# Substitutions in a minibinder against a Hyphomonadaceae host attachment protein

This site on the Hyphomonadaceae host attachment protein posed a problem of mixed chemistry. Its strands, loops and neighboring helix placed hydrophobic side chains among acidic and basic ones, so a binder had to cover nonpolar surface while accommodating the charges beside it.

Target sequence: MHLRNGDWVVVCDGGKYVVYENQGDTDRLDLRIVSFDDHVNPPTHEQGTDKPGRFKSPDGQTSSAENTDWHEQEEKRFIGALAKQMDGWATAEPGRRFVLVADPRSMGTLRQSLNEHTLSRIEQTVTGDHAHRTVTEIEALINRT

Starting binder, a helical design of 84 residues: PAEFDEMAPLIERFLEAGHIDEGFAASLFLYLVEKEPSTPAAVRRLEPLLRRIERHAARRGRRYGPPSLRRRAFRRLRRLRAAQ

Predicted complex (target, then binder):
């Protein structure tokens, strides 16, 4: 993979992201963090505790489906917020290039949420959950791909 | 040195606010270990940050990050001390 000086690498899964800028060159990567976030602090429990259980819904299946959809919705909201930031970064520097490293679900959400300009600036994608990797492991991943 | 001075307070502030968890904080700590020069001053600054992450995890009844991340962080600090 040809990651140039100034290129950005976005590494995410449904719960966290780290964004790097390569301050090195193609042969000697030097990824430096420019942004990060983590969706580890769930909202207060009003979605899960007060809705399905309080009214004793005759269809308990609905309560389980709603809890599953709620977590998926929170992941989509988190990754949608990342997409908005990426659109802003691409607008601020229109020549900025991105490499995306994301699990399949987050990759799909990003592709649906990013605007056309930002999508055109994505040079390559790497599918997989690598959001827990160290910077050295991400540099090695990019060099092998 | 400038990267540590910028990021360490952010890691601490985000961790205390619950904006990141202890596992993510440990990953960011390892980033700082890999980017900082191997000096006695760097080791003295890095060790208290790791201890704060550990205390935060213990307060919440959790162990931070995968065991491999914790071992790598301590091993890296020992190597930095030995290189002095």
């Amino acid at each position: 993979m040809h990651l140039r000086n100034g290129d950005w690498v976005v590494v995410c899964d449904g719960g966290k992201y780290v964004v790097y800028e390569n301050q090195g060159d193609t042969d000697r990567l030097d990824l430096r963090i420019v942004s990060f976030d983590d969706h580890v602090n769930p909202p207060t429990h009003e979605q899960g505790t007060d809705k399905p259980g309080r009214f004793k819904s005759p269809d308990g299946q609905t309560s389980s489906a709603e809890n599953t959809d709620w977590h998926e919705q929170e992941e989509k909201r988190f990754i949608g917020a990342l997409a908005k930031q990426m659109d802003g970064w691409a607008t601020a520097e229109p020549g900025r290039r991105f490499v995306l490293v994301a699990d399949p679900r987050s990759m799909g959400t990003l592709r649906q949420s990013l605007n056309e300009h930002t999508l055109s600036r994505i040079e390559q994608t790497v599918t997989g959950d690598h959001a827990h990797r160290t910077v050295t492991e991400i540099e090695a991943l990019i060099n092998r791909t | 040195p400038a990267e540590f001075d910028e990021m360490a307070p952010l890691i601490e502030r985000f961790l205390e606010a619950g904006h990141i968890d202890e596992g993510f904080a440990a990953s960011l700590f390892l980033y700082l270990v890999e980017k900082e020069p191997s000096t006695p001053a760097a080791v003295r600054r890095l060790e208290p940050l790791l201890r704060r992450i550990e205390r935060h995890a213990a307060r919440r009844g959790r162990r931070y990050g995968p065991p491999s991340l914790r071992r790598r962080a301590f091993r890296r600090l020992r190597r930095l001390r030995a290189a002095q």

All structures were computed, and every effect described rests on a model's assessment of the interface rather than on measurement. Each variant was made from, and compared with, the best design up to that point, called the reference.

## Arginine in place of Glu6

Glu6, in the binder's first helix, had no stable contact with the target. In the computed complex, the arginine variant bound more favorably than the starting design. Arg6 formed a hydrogen bond to the backbone of target Ile33, while binder His19 lost its contacts with target Asp37. Arginine's long side chain probably supplied a hydrogen bond donor that glutamate lacked. The substitution was carried forward.

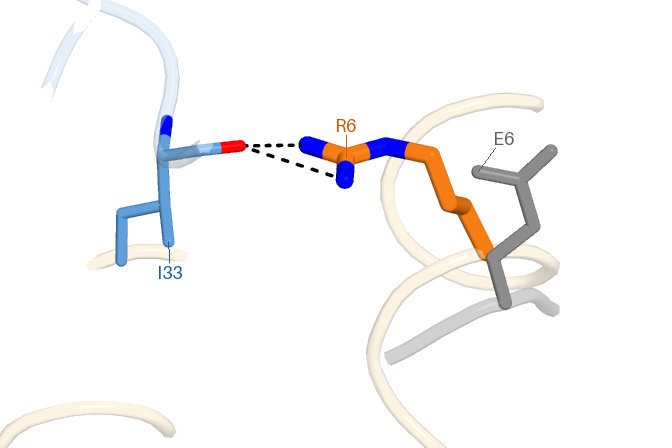
Arginine in place of binder Glu6 near target Ile33, with the old side chain gray, the new one orange and the target blue. In every panel, a dashed line is a polar contact in that particular model; only those that persist from model to model count as bonds in the text.

## Asparagine in place of Tyr31

Tyr31, in the binder's second helix, lay against target Tyr20, Arg32, Ile33 and Val135 and hydrogen-bonded to the Ile33 backbone. Predicted affinity fell sharply with asparagine, and tyrosine was retained. Asn31 hydrogen-bonded to target Tyr20 and the Val135 backbone and touched Ile33, Thr134 and Val135. Binder Glu3 and Ile11 also gained contacts. These additions apparently could not replace a large ring that combined packing with a hydrogen bond to the strand.

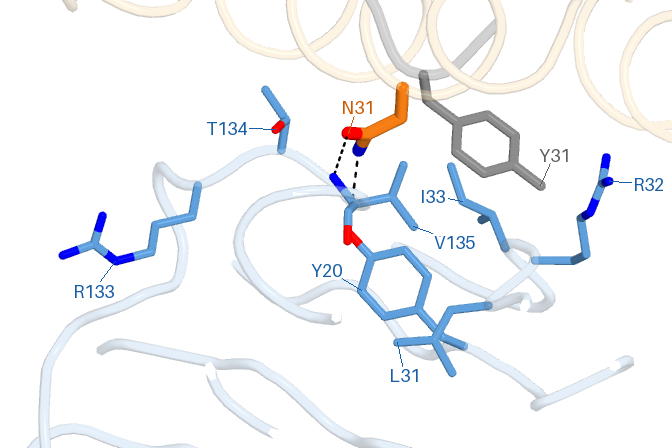
Asparagine in place of binder Tyr31, among target residues including Tyr20, Arg32, Ile33 and Val135.

## Serine in place of Asp21

Asp21, in the loop between the binder's first two helices, made a backbone hydrogen bond to target Asp38, leaving two negative charges close together. The serine form was predicted to perform better than the reference. Ser21 kept the backbone bond and added another hydrogen bond to Asp38, while binder Glu34 gained one to the target Thr136 backbone and binder Ile20 lost contact with target Phe36. Exchanging a repelling carboxylate for a hydroxyl donor probably helped. Ser21 joined Arg6 in the reference.

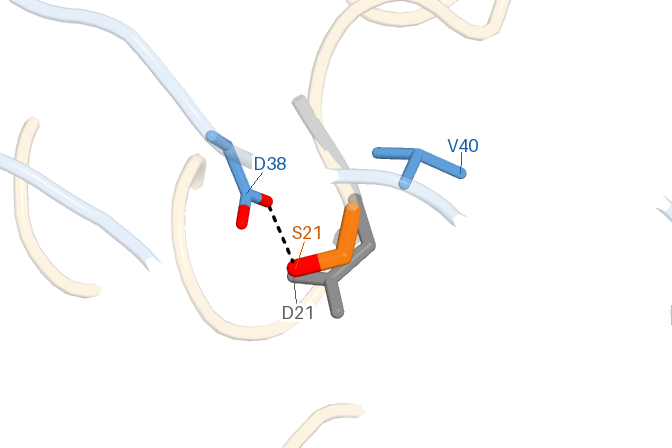
Serine in place of binder Asp21, with target Asp38 and Val40.

## Asparagine in place of Tyr31, with Ser21 present

In the updated reference, binder Tyr31 still touched target Tyr20, Arg32, Ile33 and Val135 and bonded to the Ile33 backbone. The modeled complex suggested that asparagine loosened binding here too. Asn31 made the same contacts as in the earlier variant, while binder Glu34 lost its packing against target Val135 and binder Arg72 its salt bridge to target Glu137. The ring's bulk and reach seemed to matter in both backgrounds, and Tyr31 stayed.

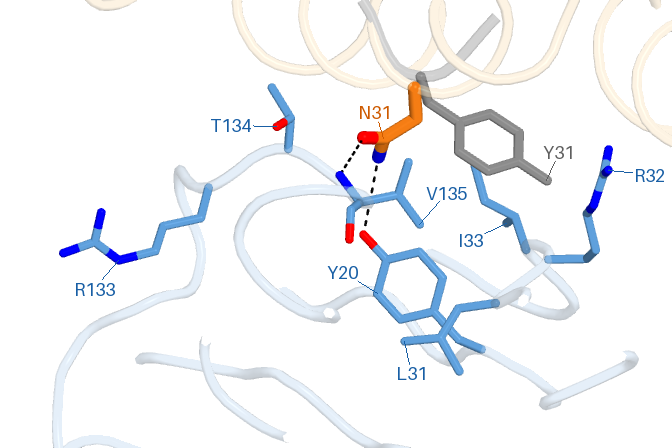
Asparagine in place of binder Tyr31, with target Tyr20, Ile33, Thr134, Val135 and their neighbors.

## Leucine in place of Glu3

Glu3, near the start of the binder's first helix, only grazed target Arg32 and Ile33. Relative to the reference, leucine made the predicted interaction much weaker. Leu3 found no lasting contact, and binder Arg6 lost its hydrogen bond to the target Ile33 backbone. Glu3 had formed a salt bridge with Arg32 in the starting design, so its charge may still have helped position this end of the helix. Glutamate was kept.

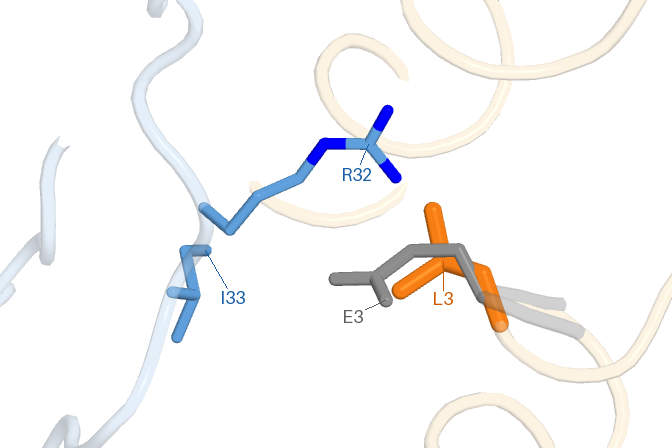
Leucine in place of binder Glu3, with target Arg32 and Ile33.

## Asparagine in place of Arg72

Arg72, in the binder's fourth helix, formed a salt bridge with target Glu137. In the model, the asparagine variant bound about as favorably as the reference and was not adopted. Asn72 had no steady partner, but binder Lys35 gained a salt bridge to target Glu139, and binder Ile20 regained contact with target Phe36. Either the original bridge contributed little or these gains offset its loss.

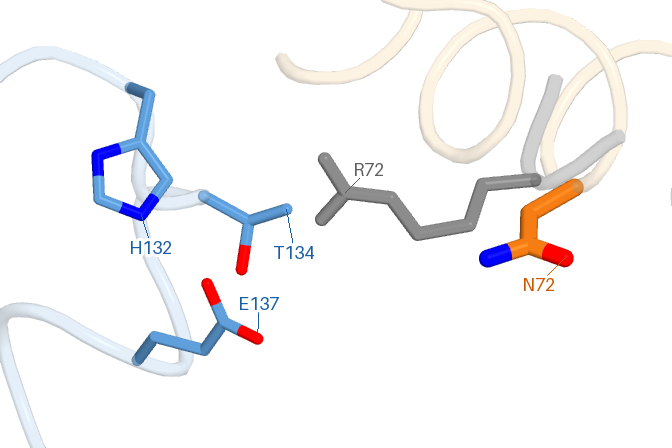
Asparagine in place of binder Arg72, with target His132, Thr134 and Glu137.

## Arginine in place of Pro48

Pro48 sat in the binder's third helix, away from the target. Predicted affinity stayed about the same with arginine. Arg48 also made no contact, although binder Ile20 again picked up target Phe36. Arginine generally suits a helix better than proline does, but this position was probably too remote to matter. The reference kept Pro48.

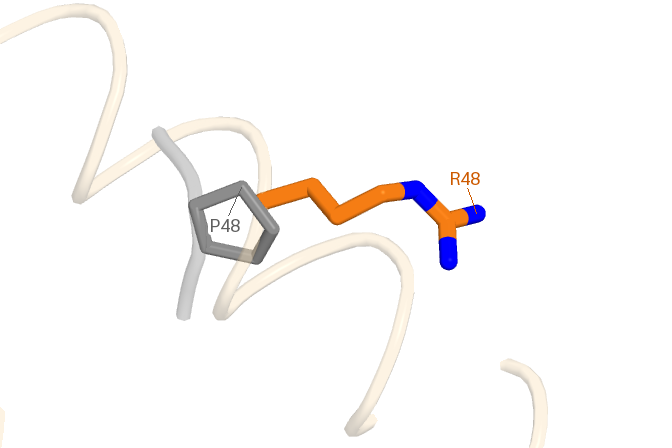
Arginine in place of binder Pro48, with no target residue near enough to draw.

## Phenylalanine in place of Gly18

Gly18, in the loop after the binder's first helix, lightly brushed target Val40. The phenylalanine form was predicted to perform worse than the reference and was set aside. Its ring made no stable contact with the target, so the contacts explained little. Glycine may have allowed a loop shape that was less accessible to a residue with a side chain.

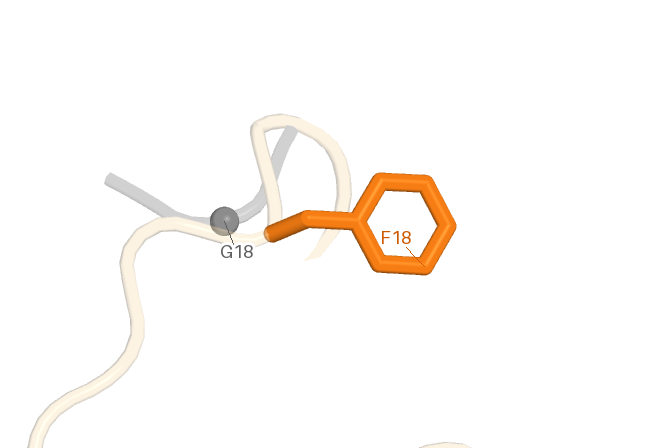
Phenylalanine in place of binder Gly18, with no target residue close enough to appear.

## Aspartate in place of Ala17

Ala17, at the end of the binder's first helix, did not engage the target. The modeled complex suggested that aspartate left binding essentially unchanged. Asp17 likewise had no target partner, and its charge was presumably accommodated by solvent. Alanine remained in the reference.

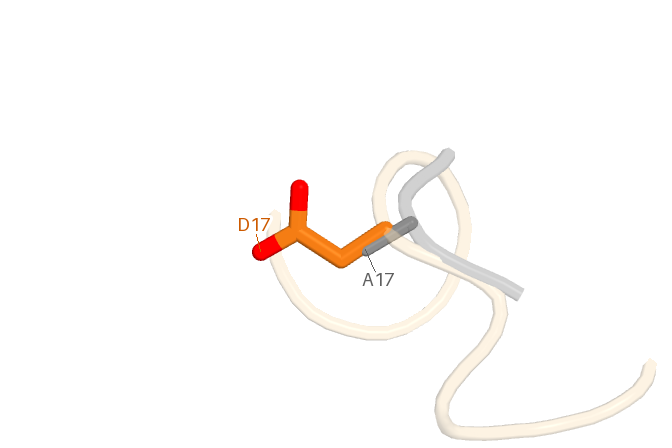
Aspartate in place of binder Ala17, with no target residue within drawing range.

## Glutamine in place of Glu3

Binder Glu3 had only marginal contact with target Arg32 and Ile33. Relative to the reference, glutamine made the predicted interaction weaker, even though Gln3 packed against Arg32. Glutamine preserves the approximate size of glutamate but removes its charge. Together with the leucine result, this pointed to an electrostatic role for the acid near Arg32, and Glu3 stayed.

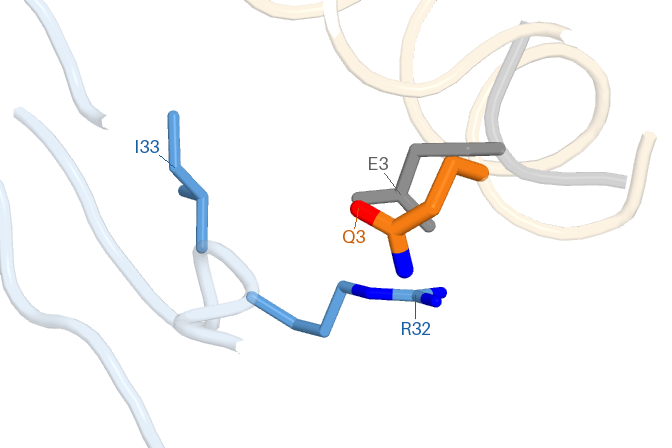
Glutamine in place of binder Glu3, with target Arg32 and Ile33.

## Aspartate in place of Glu34

Glu34, in the binder's second helix, rested against target Val135 and hydrogen-bonded to both the side chain and backbone of Thr136. In the computed complex, the aspartate variant bound about as favorably as the reference. The shorter Asp34 lost the backbone bond but kept the other contacts, which suggested that this bond was dispensable. The substitution was not carried forward.

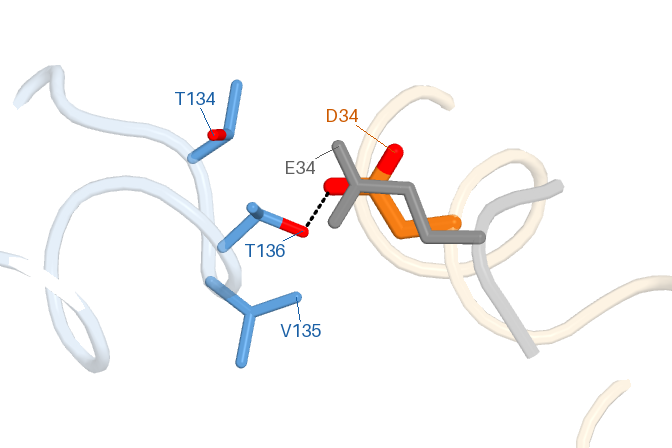
Aspartate in place of binder Glu34, with target Thr134, Val135 and Thr136.

## Leucine in place of Phe24

Phe24, in the binder's second helix, spread across target Lys16, Val18, Phe36, Asp37 and Asp38. Predicted affinity held roughly level with leucine. Leu24 no longer reached Lys16 or Val18 but kept the rest, while binder Ile20 shifted from target Asp38 to Phe36. A smaller hydrophobic side chain apparently covered enough of this patch. Phe24 was retained.

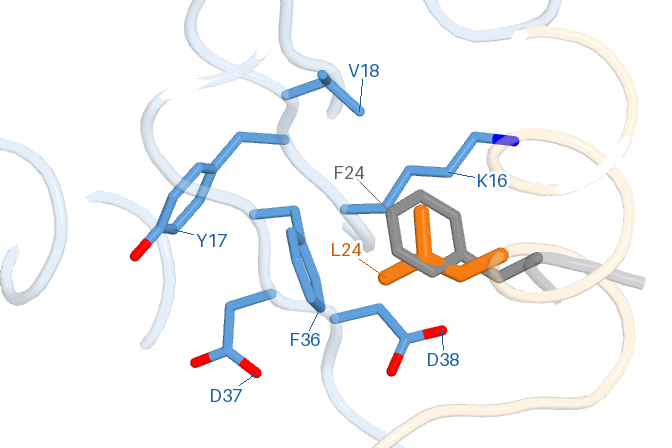
Leucine in place of binder Phe24, with target residues including Lys16, Val18, Phe36, Asp37 and Asp38.

## Arginine in place of Phe74

Phe74, in the binder's fourth helix, had no persistent contact with the target. The arginine form was predicted to perform better than the reference. Arg74 had no such contact either, so the interface did not explain the gain. An effect on the binder's own surface or overall charge was possible. Arg74 was carried forward with Arg6 and Ser21.

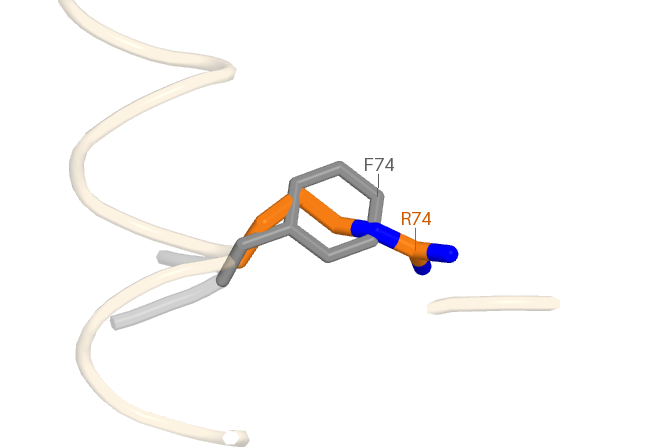
Arginine in place of binder Phe74, with no target residue near enough to show.

## Asparagine in place of Glu34

Binder Glu34 still touched target Val135 and made its hydrogen bonds to Thr136. The modeled complex suggested that asparagine did not appreciably change binding. Asn34 kept only the packing against Val135. Read alongside the aspartate variant, this implied that neither the charge nor the hydrogen bonds were essential here. The reference was unchanged.

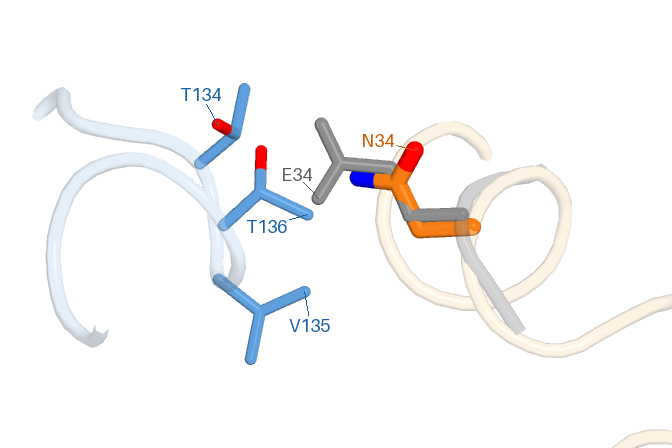
Asparagine in place of binder Glu34, with target Thr134, Val135 and Thr136.

## Methionine in place of Arg6

Binder Arg6 donated a hydrogen bond to the backbone of target Ile33. Relative to the reference, methionine made the computed interaction weaker. Met6 settled into no contact with the target. Methionine is long and flexible but has neither a side-chain donor nor a charge, so arginine's polar tip probably mattered more than length alone. Arg6 stayed.

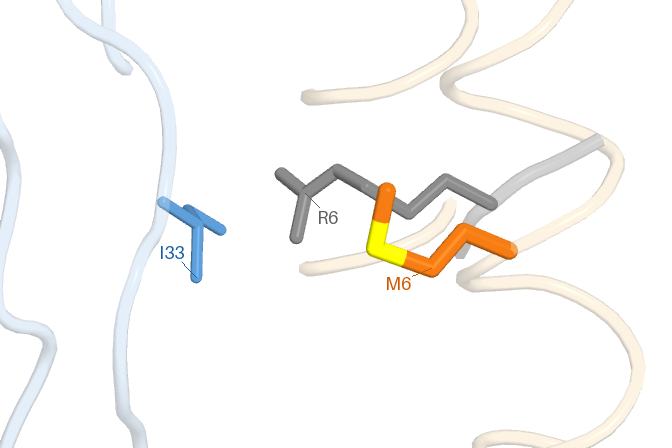
Methionine in place of binder Arg6, with target Ile33.

## Glutamate in place of Leu28

Leu28, in the binder's second helix, sat against target Phe36. The glutamate variant was predicted to bind far less favorably than the reference and was dropped. The model could not place it reliably on the target, so no new contacts could be assigned. A likely cause was the cost of stripping water from a carboxylate to bury it against a hydrophobic surface.

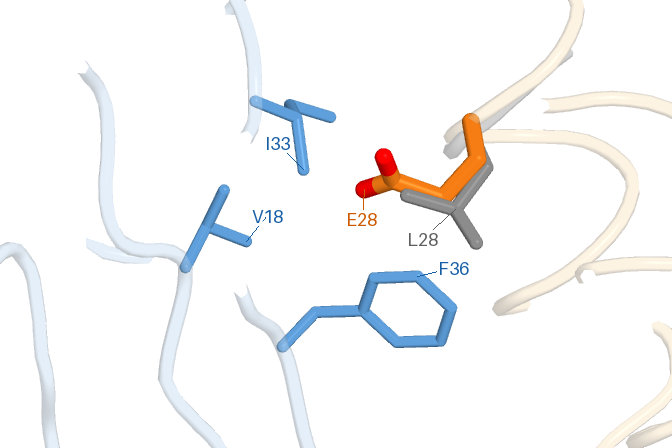
Glutamate in place of binder Leu28, laid onto the earlier design's pose, with target Val18, Ile33 and Phe36.

## Phenylalanine in place of Ile20

Binder loop residue Ile20 touched target Phe36 and Asp38. Predicted affinity went down with phenylalanine. Phe20 made a backbone hydrogen bond to Asp38 but lost the packing, while binder Leu10 gained contact with target Phe36, and binder Phe14 with target Asp37 and Asp38. The larger ring may have fitted poorly and shifted the binder. Isoleucine was kept.

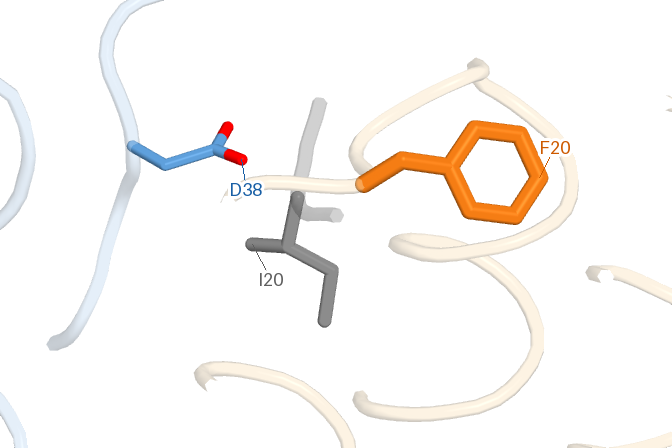
Phenylalanine in place of binder Ile20 near target Asp38, with the old binder laid onto the new pose.

## Methionine in place of Arg72

In this reference, binder Arg72 lay against target Thr134 and paired with Glu137. The methionine form was predicted to perform on a par with the reference. Met72 lost the salt bridge and only skimmed Thr134. As with asparagine, the charge pair appeared to be optional, though Arg72 remained in the design.

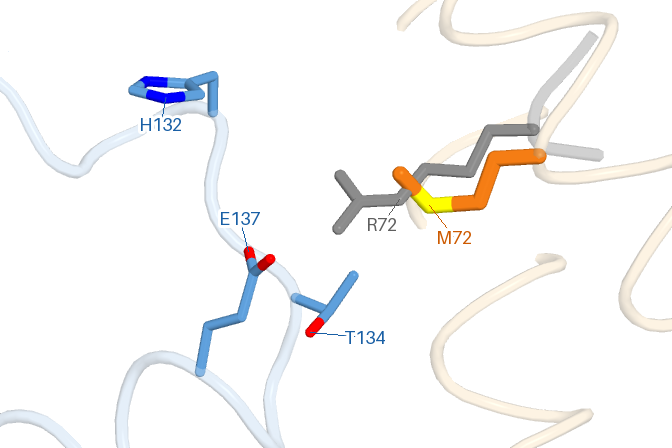
Methionine in place of binder Arg72, with target His132, Thr134 and Glu137.

## Tryptophan in place of Arg6

Binder Arg6 met the target through its hydrogen bond to the Ile33 backbone. The modeled complex suggested that tryptophan loosened binding greatly, and it was not adopted. Trp6 packed against target Ile33, Val34 and Phe36 without making that bond. Binder Leu10 gained contact with target Phe36, but binder Tyr31 lost target Tyr20 and binder Arg72 lost its salt bridge. The added packing apparently could not make up for the missing bond, and the bulky ring may have disturbed the wider fit.

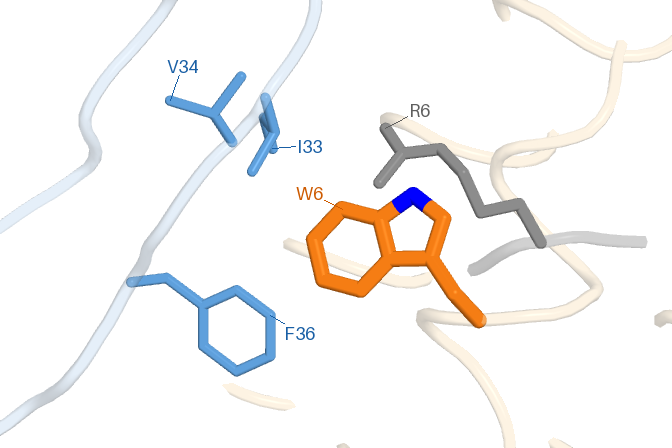
Tryptophan in place of binder Arg6, with target Ile33, Val34 and Phe36.

## The resulting design and the target's preferences

The best design combined arginine in place of Glu6, serine in place of Asp21 and arginine in place of Phe74. It was predicted to bind far more favorably than the starting design, and its interface was modeled with confidence.

Final sequence: PAEFDRMAPLIERFLEAGHISEGFAASLFLYLVEKEPSTPAAVRRLEPLLRRIERHAARRGRRYGPPSLRRRARRRLRRLRAAQ

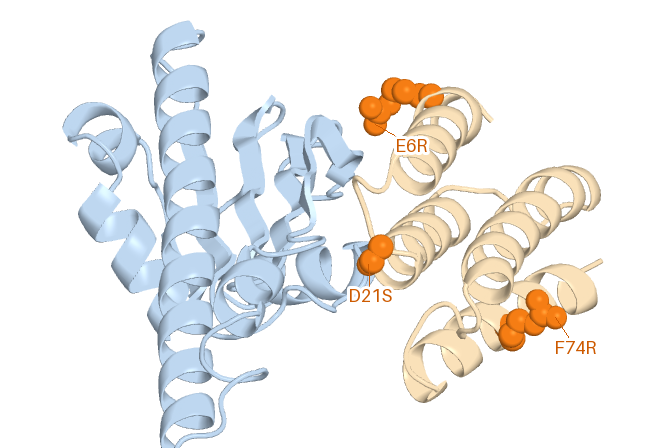
The whole final complex, with the target pale blue, the binder pale orange and the side chains that differ from the start as orange spheres.

The predictions favored a hydrophobic center over target Ile33 and Phe36. On the binder, this meant nonpolar Leu28, compact Ile20, and Tyr31 with its ring and its hydrogen bond to the target backbone. Position 24 accepted either phenylalanine or leucine. Binder Met7 and Phe14 also covered this patch, and binder Lys35 paired with target Asp30 and Glu139, but none of these was varied.

Around that center, the models preferred an acid at binder position 3 near target Arg32, arginine at position 6 to reach the target Ile33 backbone, and a small neutral donor at position 21 beside target Asp38. Arginine was also favored at binder position 74, for no evident structural reason, while positions 17, 34, 48 and 72 tolerated the substitutions tried.

The predictions argued against a carboxylate at binder position 21 or 28, a small polar residue at 31, loss of the acid at 3, hydrophobic replacements at 6, and bulky rings at 18 or 20.